The binder covers a surface of a gammaproteobacterial glutaredoxin-like domain that is built around a β-strand, with a hydrophobic stretch of helix and several acidic side chains nearby. The binder is an antibody Fv, and its heavy chain (HC) and light chain (LC) are each numbered sequentially. Residues without a chain label belong to the target. All structures and binding outcomes here came from computation, and none was measured.

Target sequence: MGAELILYTREGCHLCEQMQRELVILKDWPEFQLRIVDIDEDPALRERFNEKVPVLTLGEDIICCHRLDRHGLAAALRPD

Starting design: VH: EVQLQQSGPVLVKPGASVKISCKASGYDFTKHWMHWVRQSNGKSLEWIGRIYPGRSITSYKHNFKDKASLTVDKSSSTAYMELHSLTSEDSAVYYCAREDFDYWGQGTTLTVSS VL: QAVVTQESALTTSPGETVTLTCRSSTGAVADARSWNWVQEKPDHLFTGLIAGKNKRLPGVPARFSGSLIGDKAALTITGAQTEDEAIYFCALRYRLQYVFGGGTKLTVL

In silico complex, binder last:
Amino acid sequence: MGAELILYTREGCHLCEQMQRELVILKDWPEFQLRIVDIDEDPALRERFNEKVPVLTLGEDIICCHRLDRHGLAAALRPD
Amino acid sequence: EVQLQQSGPVLVKPGASVKISCKASGYDFTKHWMHWVRQSNGKSLEWIGRIYPGRSITSYKHNFKDKASLTVDKSSSTAYMELHSLTSEDSAVYYCAREDFDYWGQGTTLTVSS
Amino acid sequence: QAVVTQESALTTSPGETVTLTCRSSTGAVADARSWNWVQEKPDHLFTGLIAGKNKRLPGVPARFSGSLIGDKAALTITGAQTEDEAIYFCALRYRLQYVFGGGTKLTVL
């Protein structure tokens, strides 16, 4: 199975839509699954990620906030 | 013609995991969302989540985010739902349904019993 | 999270017009992004009727129509037929989530 990334988002978030589009169009990257989560549906997530969305994670590790960090993502997806 | 063929009924004990399959035919599997829905006794429907097979994009109902995991195998046009940590409350008939809820699988009965 | 409410049962006769409604606990149903109508016939035979609020899906008879009536989503069957006896569900879409109603059992006598 490929890695599962979680993209934390919010309604009306332009940067969230942009990061999702950038993730979808990636080519020649390791396979990954992308779970989209709305932080306003969970008070704990809202408190944690309030103004930080979009937040891209793998497991408990935050890869990036606001804008896609392609180098950070590539490092996170690299097998060891 | 669009068809969604689900795997057969499953009987498991509490605490187990199960993986239900939904094989699609008659359309481009990669271009349509696939939903998963369950129907418990008493006729209620609960939406569990959806997956876009072309890029494996998922979203889940909040109360199912730790219960269900959705995946696909594009080469066989098959969607999967794995259900974790099953309890008797998870006993239901589980359906896959294509985007717009236009076509549904025949259902997979899951019985969780000690 | 939103609770979606439908009439539990309705009775009509062949040839009559009947309207089923779908209401959200959060207020006007128009606050949802869209809604769908689904028919369940005996032995768990599910088929879609309406998507995107009012789009009749391919193969669905013209007597079925979707609309907004006040703050409720509506499914209207104009000239009900005996084969329309079924359970009808609405599903409201809220951005990343769908919420199904409890279903309306329509009896055609």

## Trial 1: HC S59I

HC Ser59, in CDR-H2, only grazed Ile36. S59I was predicted to have essentially no effect on binding. The isoleucine made equally marginal contact, while LC Leu96 lost its packing against Ile36. The starting design remained the reference, the design on which changes were made and judged.

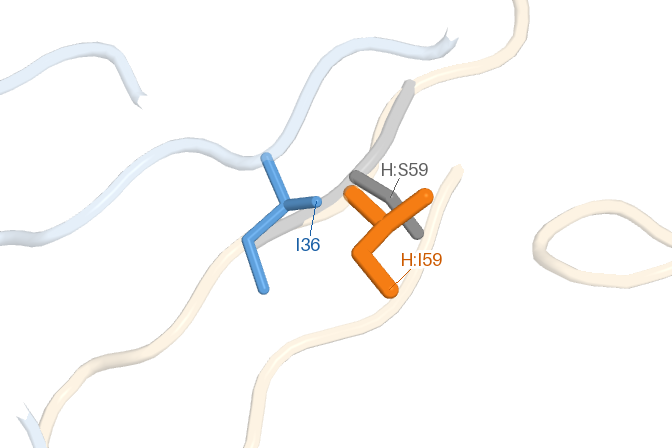
HC S59I beside Ile36, with the old side chain gray, the new one orange and the target's residues blue. Only one of the repeated predictions is pictured each time, with dashes for its possible hydrogen bonds; the text follows the consensus of the predictions, so the two can differ.

## Trial 2: HC T58S/LC R95K

HC Thr58 touched Gln33 and paired its backbone with Leu34 and Ile36. LC Arg95 hydrogen-bonded to Thr9, lay against Glu11 and salt-bridged Asp38. Upon these changes, the modelled complex formed far less readily, with no reliable pose. Serine favors strands less than threonine, and lysine offers fewer hydrogen bonds than arginine, so either could have been responsible.

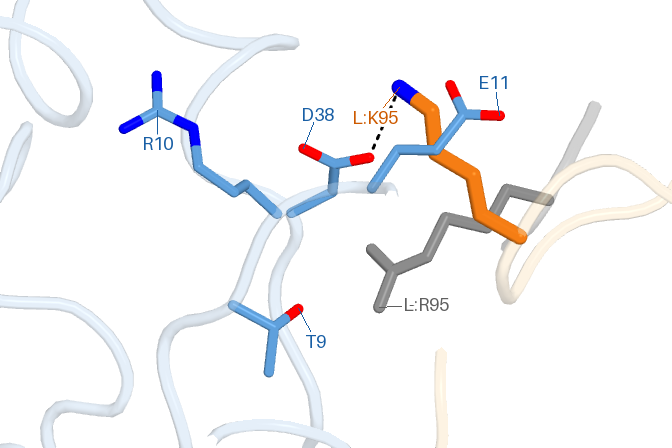
LC R95K with Thr9, Arg10, Glu11 and Asp38.

## Trial 3: HC R55Q/S56D

HC Arg55 hydrogen-bonded to the backbone of Leu23 and Val24 and leaned on Val24. HC Ser56 touched Gln33 and paired with the Leu34 backbone. Predicted affinity fell sharply versus the reference, and the pose became uncertain. Possible causes were losing a positive charge suited to helix-end carbonyls, or placing aspartate, a poor strand former, at the pairing.

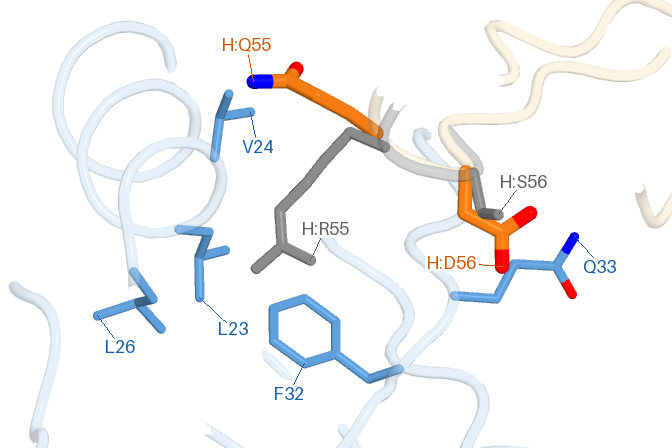
HC R55Q/S56D laid onto the earlier pose, near Leu23, Val24 and Gln33.

## Trial 4: HC S56G/S59Y/LC L96V

HC Ser56 lay along Gln33 and Leu34, HC Ser59 brushed Ile36, and LC Leu96 rested against Ile36, Val37 and Asp38. The combination was predicted to weaken binding greatly. No dependable structure emerged, so added flexibility, aromatic bulk and shorter hydrophobic reach could not be separated as causes.

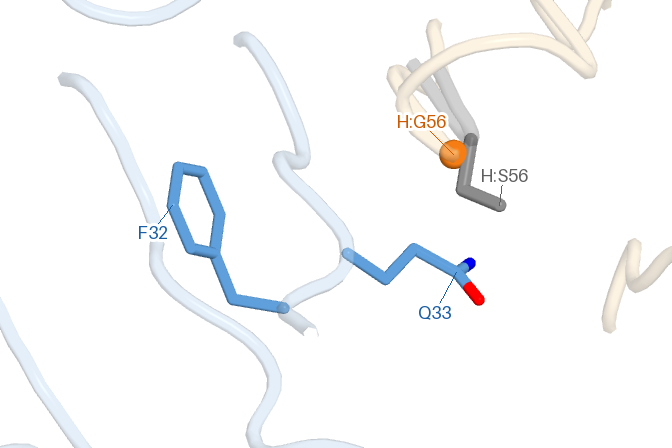
HC S56G with Phe32 and Gln33.

## Trial 5: HC R55K/LC L96N

HC Arg55 held the helix backbone, and LC Leu96 covered Ile36 through Asp38. With both replaced, the complex was expected to form far less readily, and the binder had no clear placement. Lysine may have bridged the carbonyls poorly, or polar asparagine may have been ill-suited to Ile36.

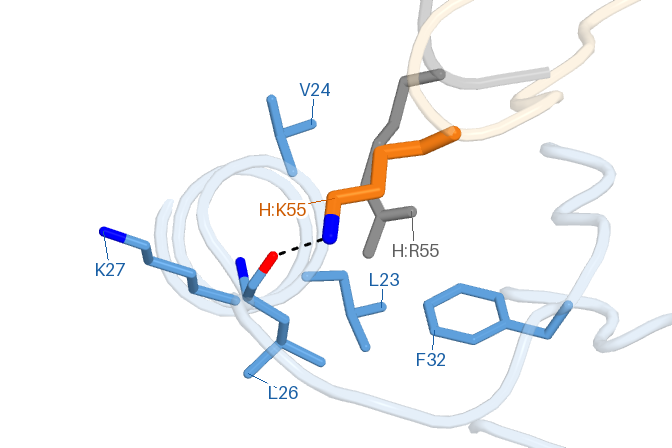
HC R55K with Leu23, Val24, Leu26 and Lys27.

## Trial 6: HC S59F

HC Ser59 sat just within reach of Ile36. Computed affinity dropped far below the reference, leaving no trustworthy pose. Since isoleucine had been tolerated, a rigid ring was probably too bulky here, which would also fit the tyrosine in trial 4.

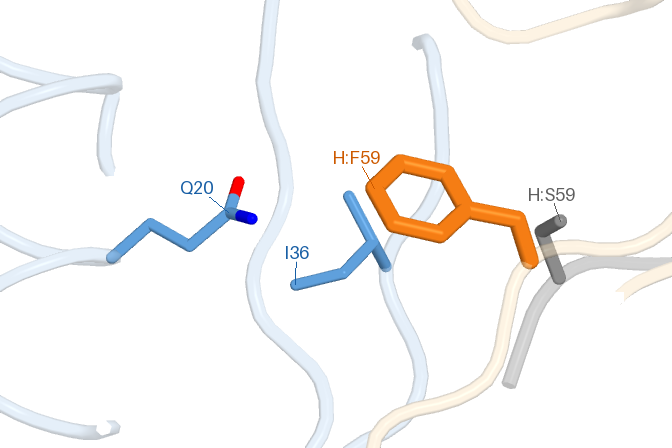
HC S59F with Gln20 and Ile36.

## Trial 7: HC S56G

HC Ser56 contacted Gln33 and the Leu34 backbone. S56G alone greatly weakened predicted binding, and no settled pose was found. Glycine can make the same backbone hydrogen bonds, but its flexibility likely made the paired conformation costlier to hold.

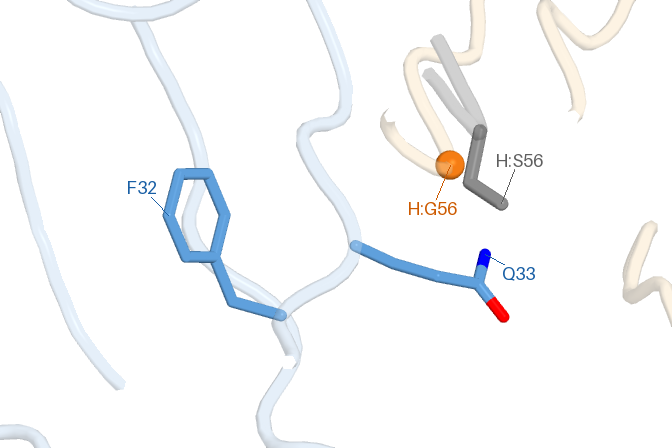
HC S56G beside Phe32 and Gln33.

## Trial 8: LC L96Y

LC Leu96, in CDR-L3, lay against Ile36, Val37 and Asp38. Upon L96Y, the modelled complex formed much less readily and had no convincing geometry. The site probably lacked room for a ring and its hydroxyl.

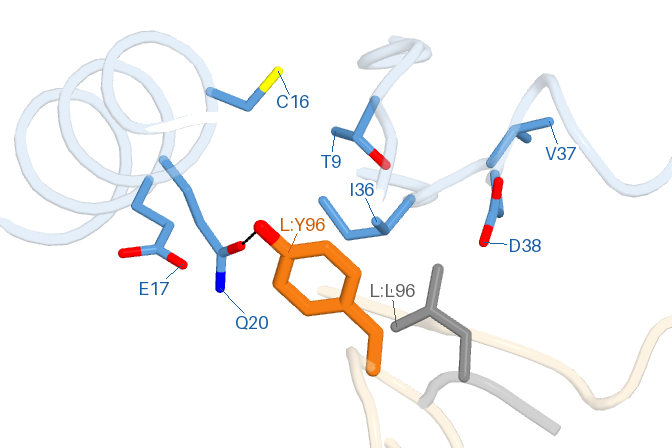
LC L96Y with Gln20, Ile36, Val37 and Asp38.

## Trial 9: HC S56N/LC R95Y

HC Ser56 met Gln33 and Leu34, while LC Arg95 engaged Thr9, Glu11 and Asp38. Predicted affinity improved over the reference, and both changes were carried forward.

HC Asn56 kept serine's contacts. LC Tyr95 gave up the salt bridge but packed against Thr9, Glu11, Cys16, Glu17 and Gln20, with a hydrogen bond to Gln20 and a backbone one to Glu11. HC Ile57 gained contact with Leu34 and HC His62 with Glu41, while LC Gln97 stopped packing against Glu41. Broader packing may have outweighed the lost charge pair, though neither change was tested alone.

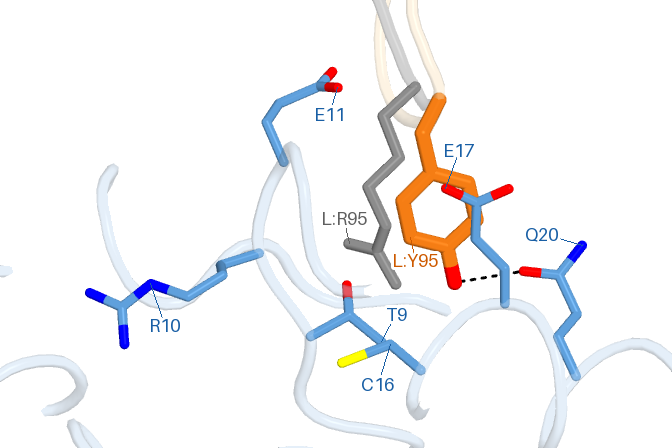
LC R95Y with Thr9, Glu11, Cys16, Glu17 and Gln20, the old binder laid onto the new pose.

## Trial 10: HC T58V

HC Thr58 paired with Leu34 and Ile36. T58V left predicted binding about the same and was not kept. Valine preserved both backbone pairings and added contact with Arg35, suggesting that a β-branched shape mattered more than the hydroxyl.

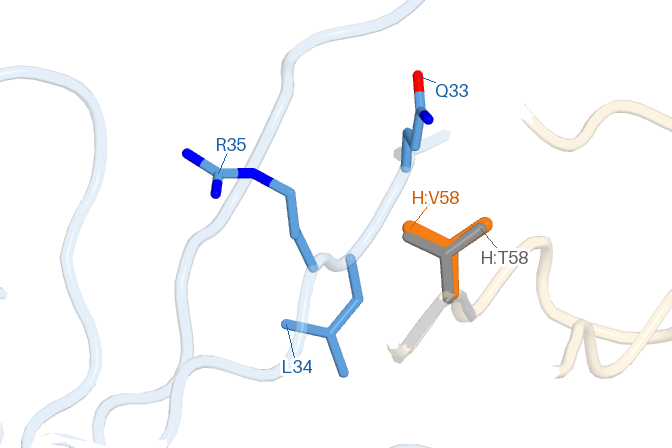
HC T58V with Gln33, Leu34 and Arg35.

## Trial 11: HC R50N/R55F/LC Y94D

HC Arg55 bonded to the Leu23 backbone and lay against Val24 and Phe32. HC Arg50 only skimmed Gln20, as LC Tyr94 did Glu11. After these changes, the complex was predicted to form far less readily, without a definite pose. Phenylalanine's inability to donate side-chain hydrogen bonds was one plausible cause, but the other changes could have disturbed their loops.

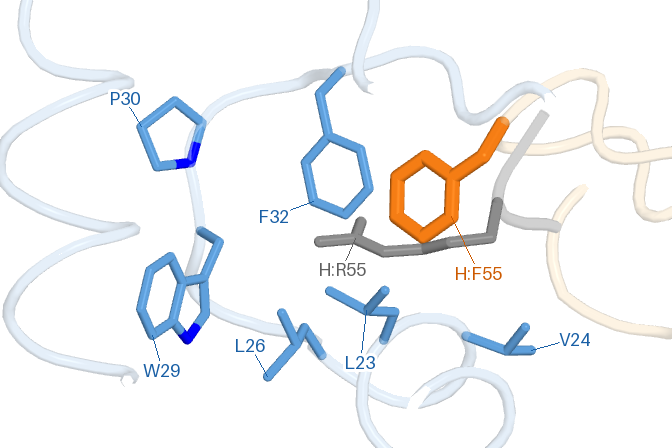
HC R55F with Leu23, Val24, Trp29 and Phe32.

## Trial 12: HC I57W/LC Y95K

HC Ile57 nestled against Val24, Leu34 and Ile36, and LC Tyr95 covered the patch around Glu11 and Gln20. Expected affinity diminished steeply versus the reference, and the pose was unresolved. Tryptophan may have overfilled the hydrophobic site, or lysine may have lacked tyrosine's flat packing surface.

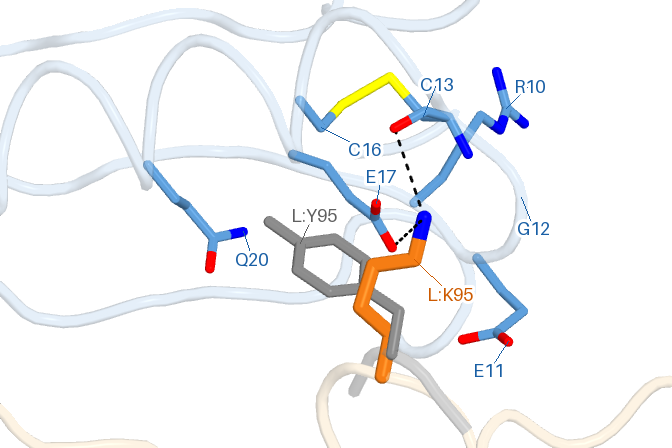
LC Y95K with Glu11, Cys16, Glu17 and Gln20.

## Trial 13: HC Y52I/LC R33Q

HC Tyr52 rested on Val24, and LC Arg33 salt-bridged Glu17 in this reference. The pair severely weakened modelled binding and gave no reliable structure. Losing either the aromatic contact or the charge facing the acidic surface could explain it.

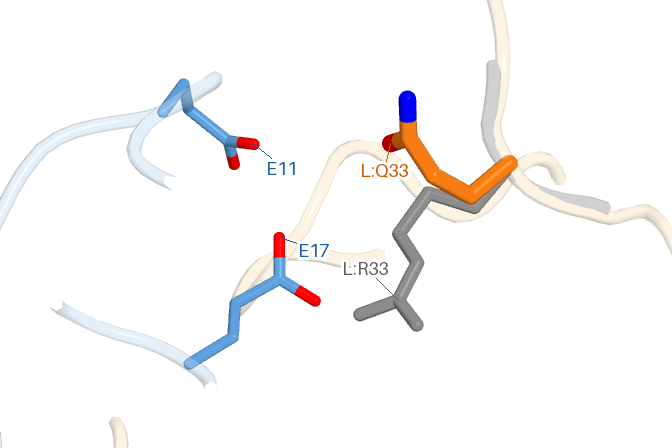
LC R33Q laid onto the earlier pose, with Glu11 and Glu17.

## Trial 14: HC S59I

With HC Asn56 and LC Tyr95 present, HC Ser59 packed against Ile36. Upon S59I, the complex was predicted to form far more readily, and this became the reference.

The isoleucine itself hardly reached Ile36, although LC Gln97 regained its packing against Glu41. Those contacts did not explain so large a gain. The same change had been neutral in trial 1, so its value evidently depended on the background.

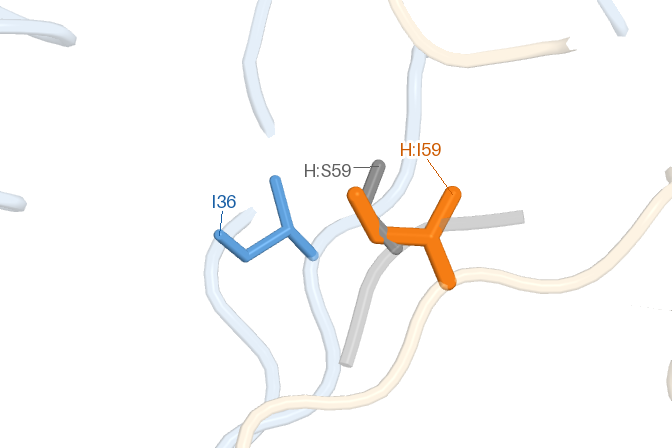
HC S59I with Ile36.

## Trial 15: HC T58V/LC Q97D/Y98F

HC Thr58 touched Gln33 and paired with the strand, LC Gln97 lay against Glu41, and LC Tyr98 had no consistent target contact. Computed affinity rose above the reference, and all three changes were kept.

HC Val58 retained threonine's contacts and added Arg35, while LC Phe98 still had no regular partner. LC Asp97 put a negative charge near Glu41, which would normally be unfavorable. The contacts offered no clear explanation, and T58V alone had been neutral earlier, so the gain could only be assigned to the set.

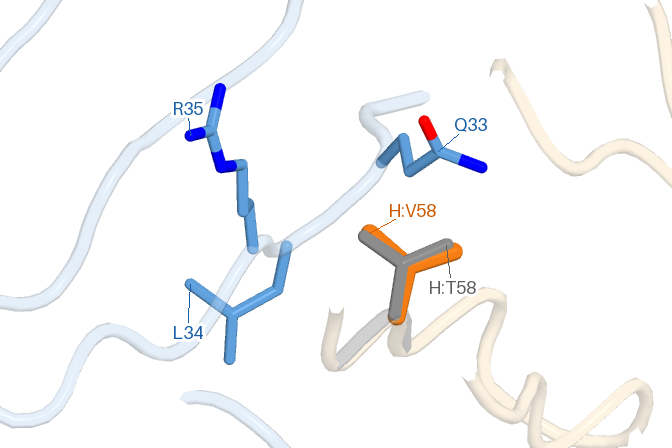
HC T58V beside Gln33, Leu34 and Arg35.

## Trial 16: HC V58T/LC R33W

HC Val58 contacted Gln33 and Arg35 along the paired strand, and LC Arg33 now salt-bridged Glu11. These changes were predicted to weaken binding greatly.

HC Thr58 kept the backbone pairing but lost the packing, and HC Asn56 lost a hydrogen bond to Gln33. LC Trp33 touched and hydrogen-bonded to Glu11 without offsetting its charge. The missing salt bridge was a plausible cause, consistent with trial 13, but neither trial isolated it.

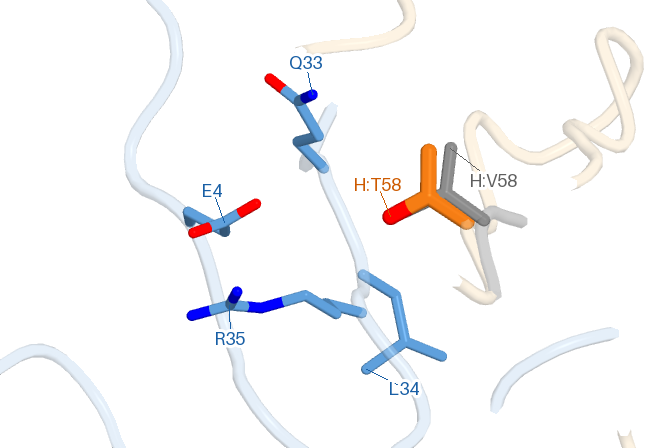
HC V58T with Glu4, Gln33, Leu34 and Arg35.

## Trial 17: HC I51V/LC Y94R/L96F

HC Ile51 and LC Tyr94 made glancing contact with Gln33 and Glu11, respectively, while LC Leu96 sat against Ile36 and Asp38. Upon these changes, the modelled complex formed far less readily and lacked a credible pose. Crowding by phenylalanine would echo trial 8, though the other changes may have contributed.

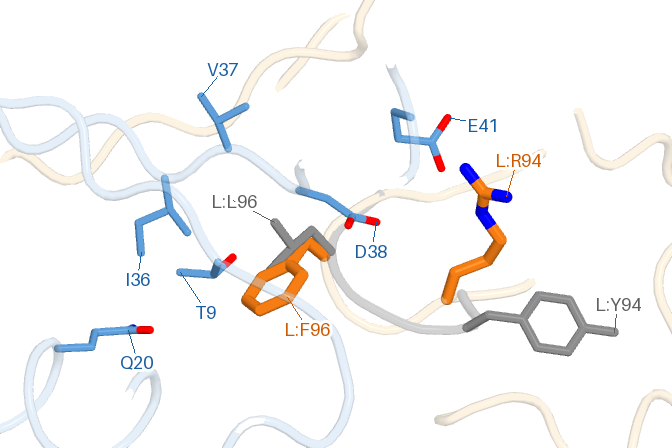
LC Y94R/L96F laid onto the earlier pose, with Ile36, Val37, Asp38 and Glu41.

## What this target wants

The best design came from trial 15 and carried HC S56N/T58V/S59I and LC R95Y/Q97D/Y98F. Its predicted binding was far better than that of the start, and its interface was modelled with confidence.

Final design: VH: EVQLQQSGPVLVKPGASVKISCKASGYDFTKHWMHWVRQSNGKSLEWIGRIYPGRNIVIYKHNFKDKASLTVDKSSSTAYMELHSLTSEDSAVYYCAREDFDYWGQGTTLTVSS VL: QAVVTQESALTTSPGETVTLTCRSSTGAVADARSWNWVQEKPDHLFTGLIAGKNKRLPGVPARFSGSLIGDKAALTITGAQTEDEAIYFCALRYYLDFVFGGGTKLTVL

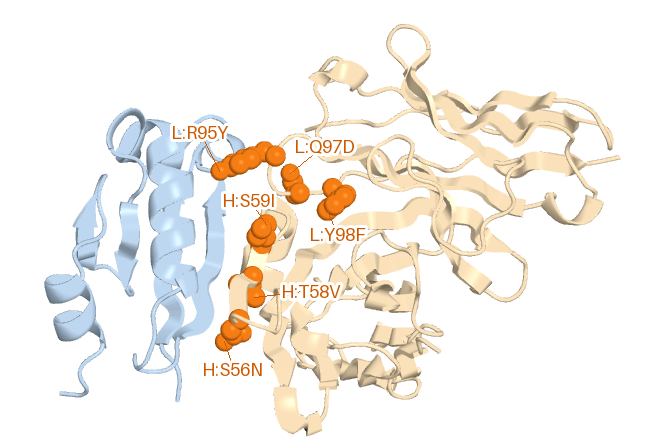
The whole final complex, with the target pale blue, the binder pale orange and the side chains that differ from the start as orange spheres.

The predictions favored a CDR-H2 that paired its backbone with Leu34 and Ile36, using asparagine or serine at HC 56 and a β-branched residue at HC 58. Isoleucine at HC 57 covered the strand's hydrophobic side chains, and isoleucine at HC 59 helped once HC Asn56 and LC Tyr95 were present. HC Arg55 supplied hydrogen bonds to the backbone of Leu23, Val24 and Leu26.

On the light chain, they favored leucine at LC 96 against Ile36, arginine at LC 33 opposite Glu11, and tyrosine at LC 95, which ended up hydrogen-bonded to Thr9 and the Arg10 backbone.

The clearest things to avoid, each tested alone, were glycine at HC 56, phenylalanine at HC 59 and tyrosine at LC 96. Every variant that replaced HC Arg55 or LC Arg33 also lost much predicted affinity, always alongside other changes, so keeping both arginines was the safer choice.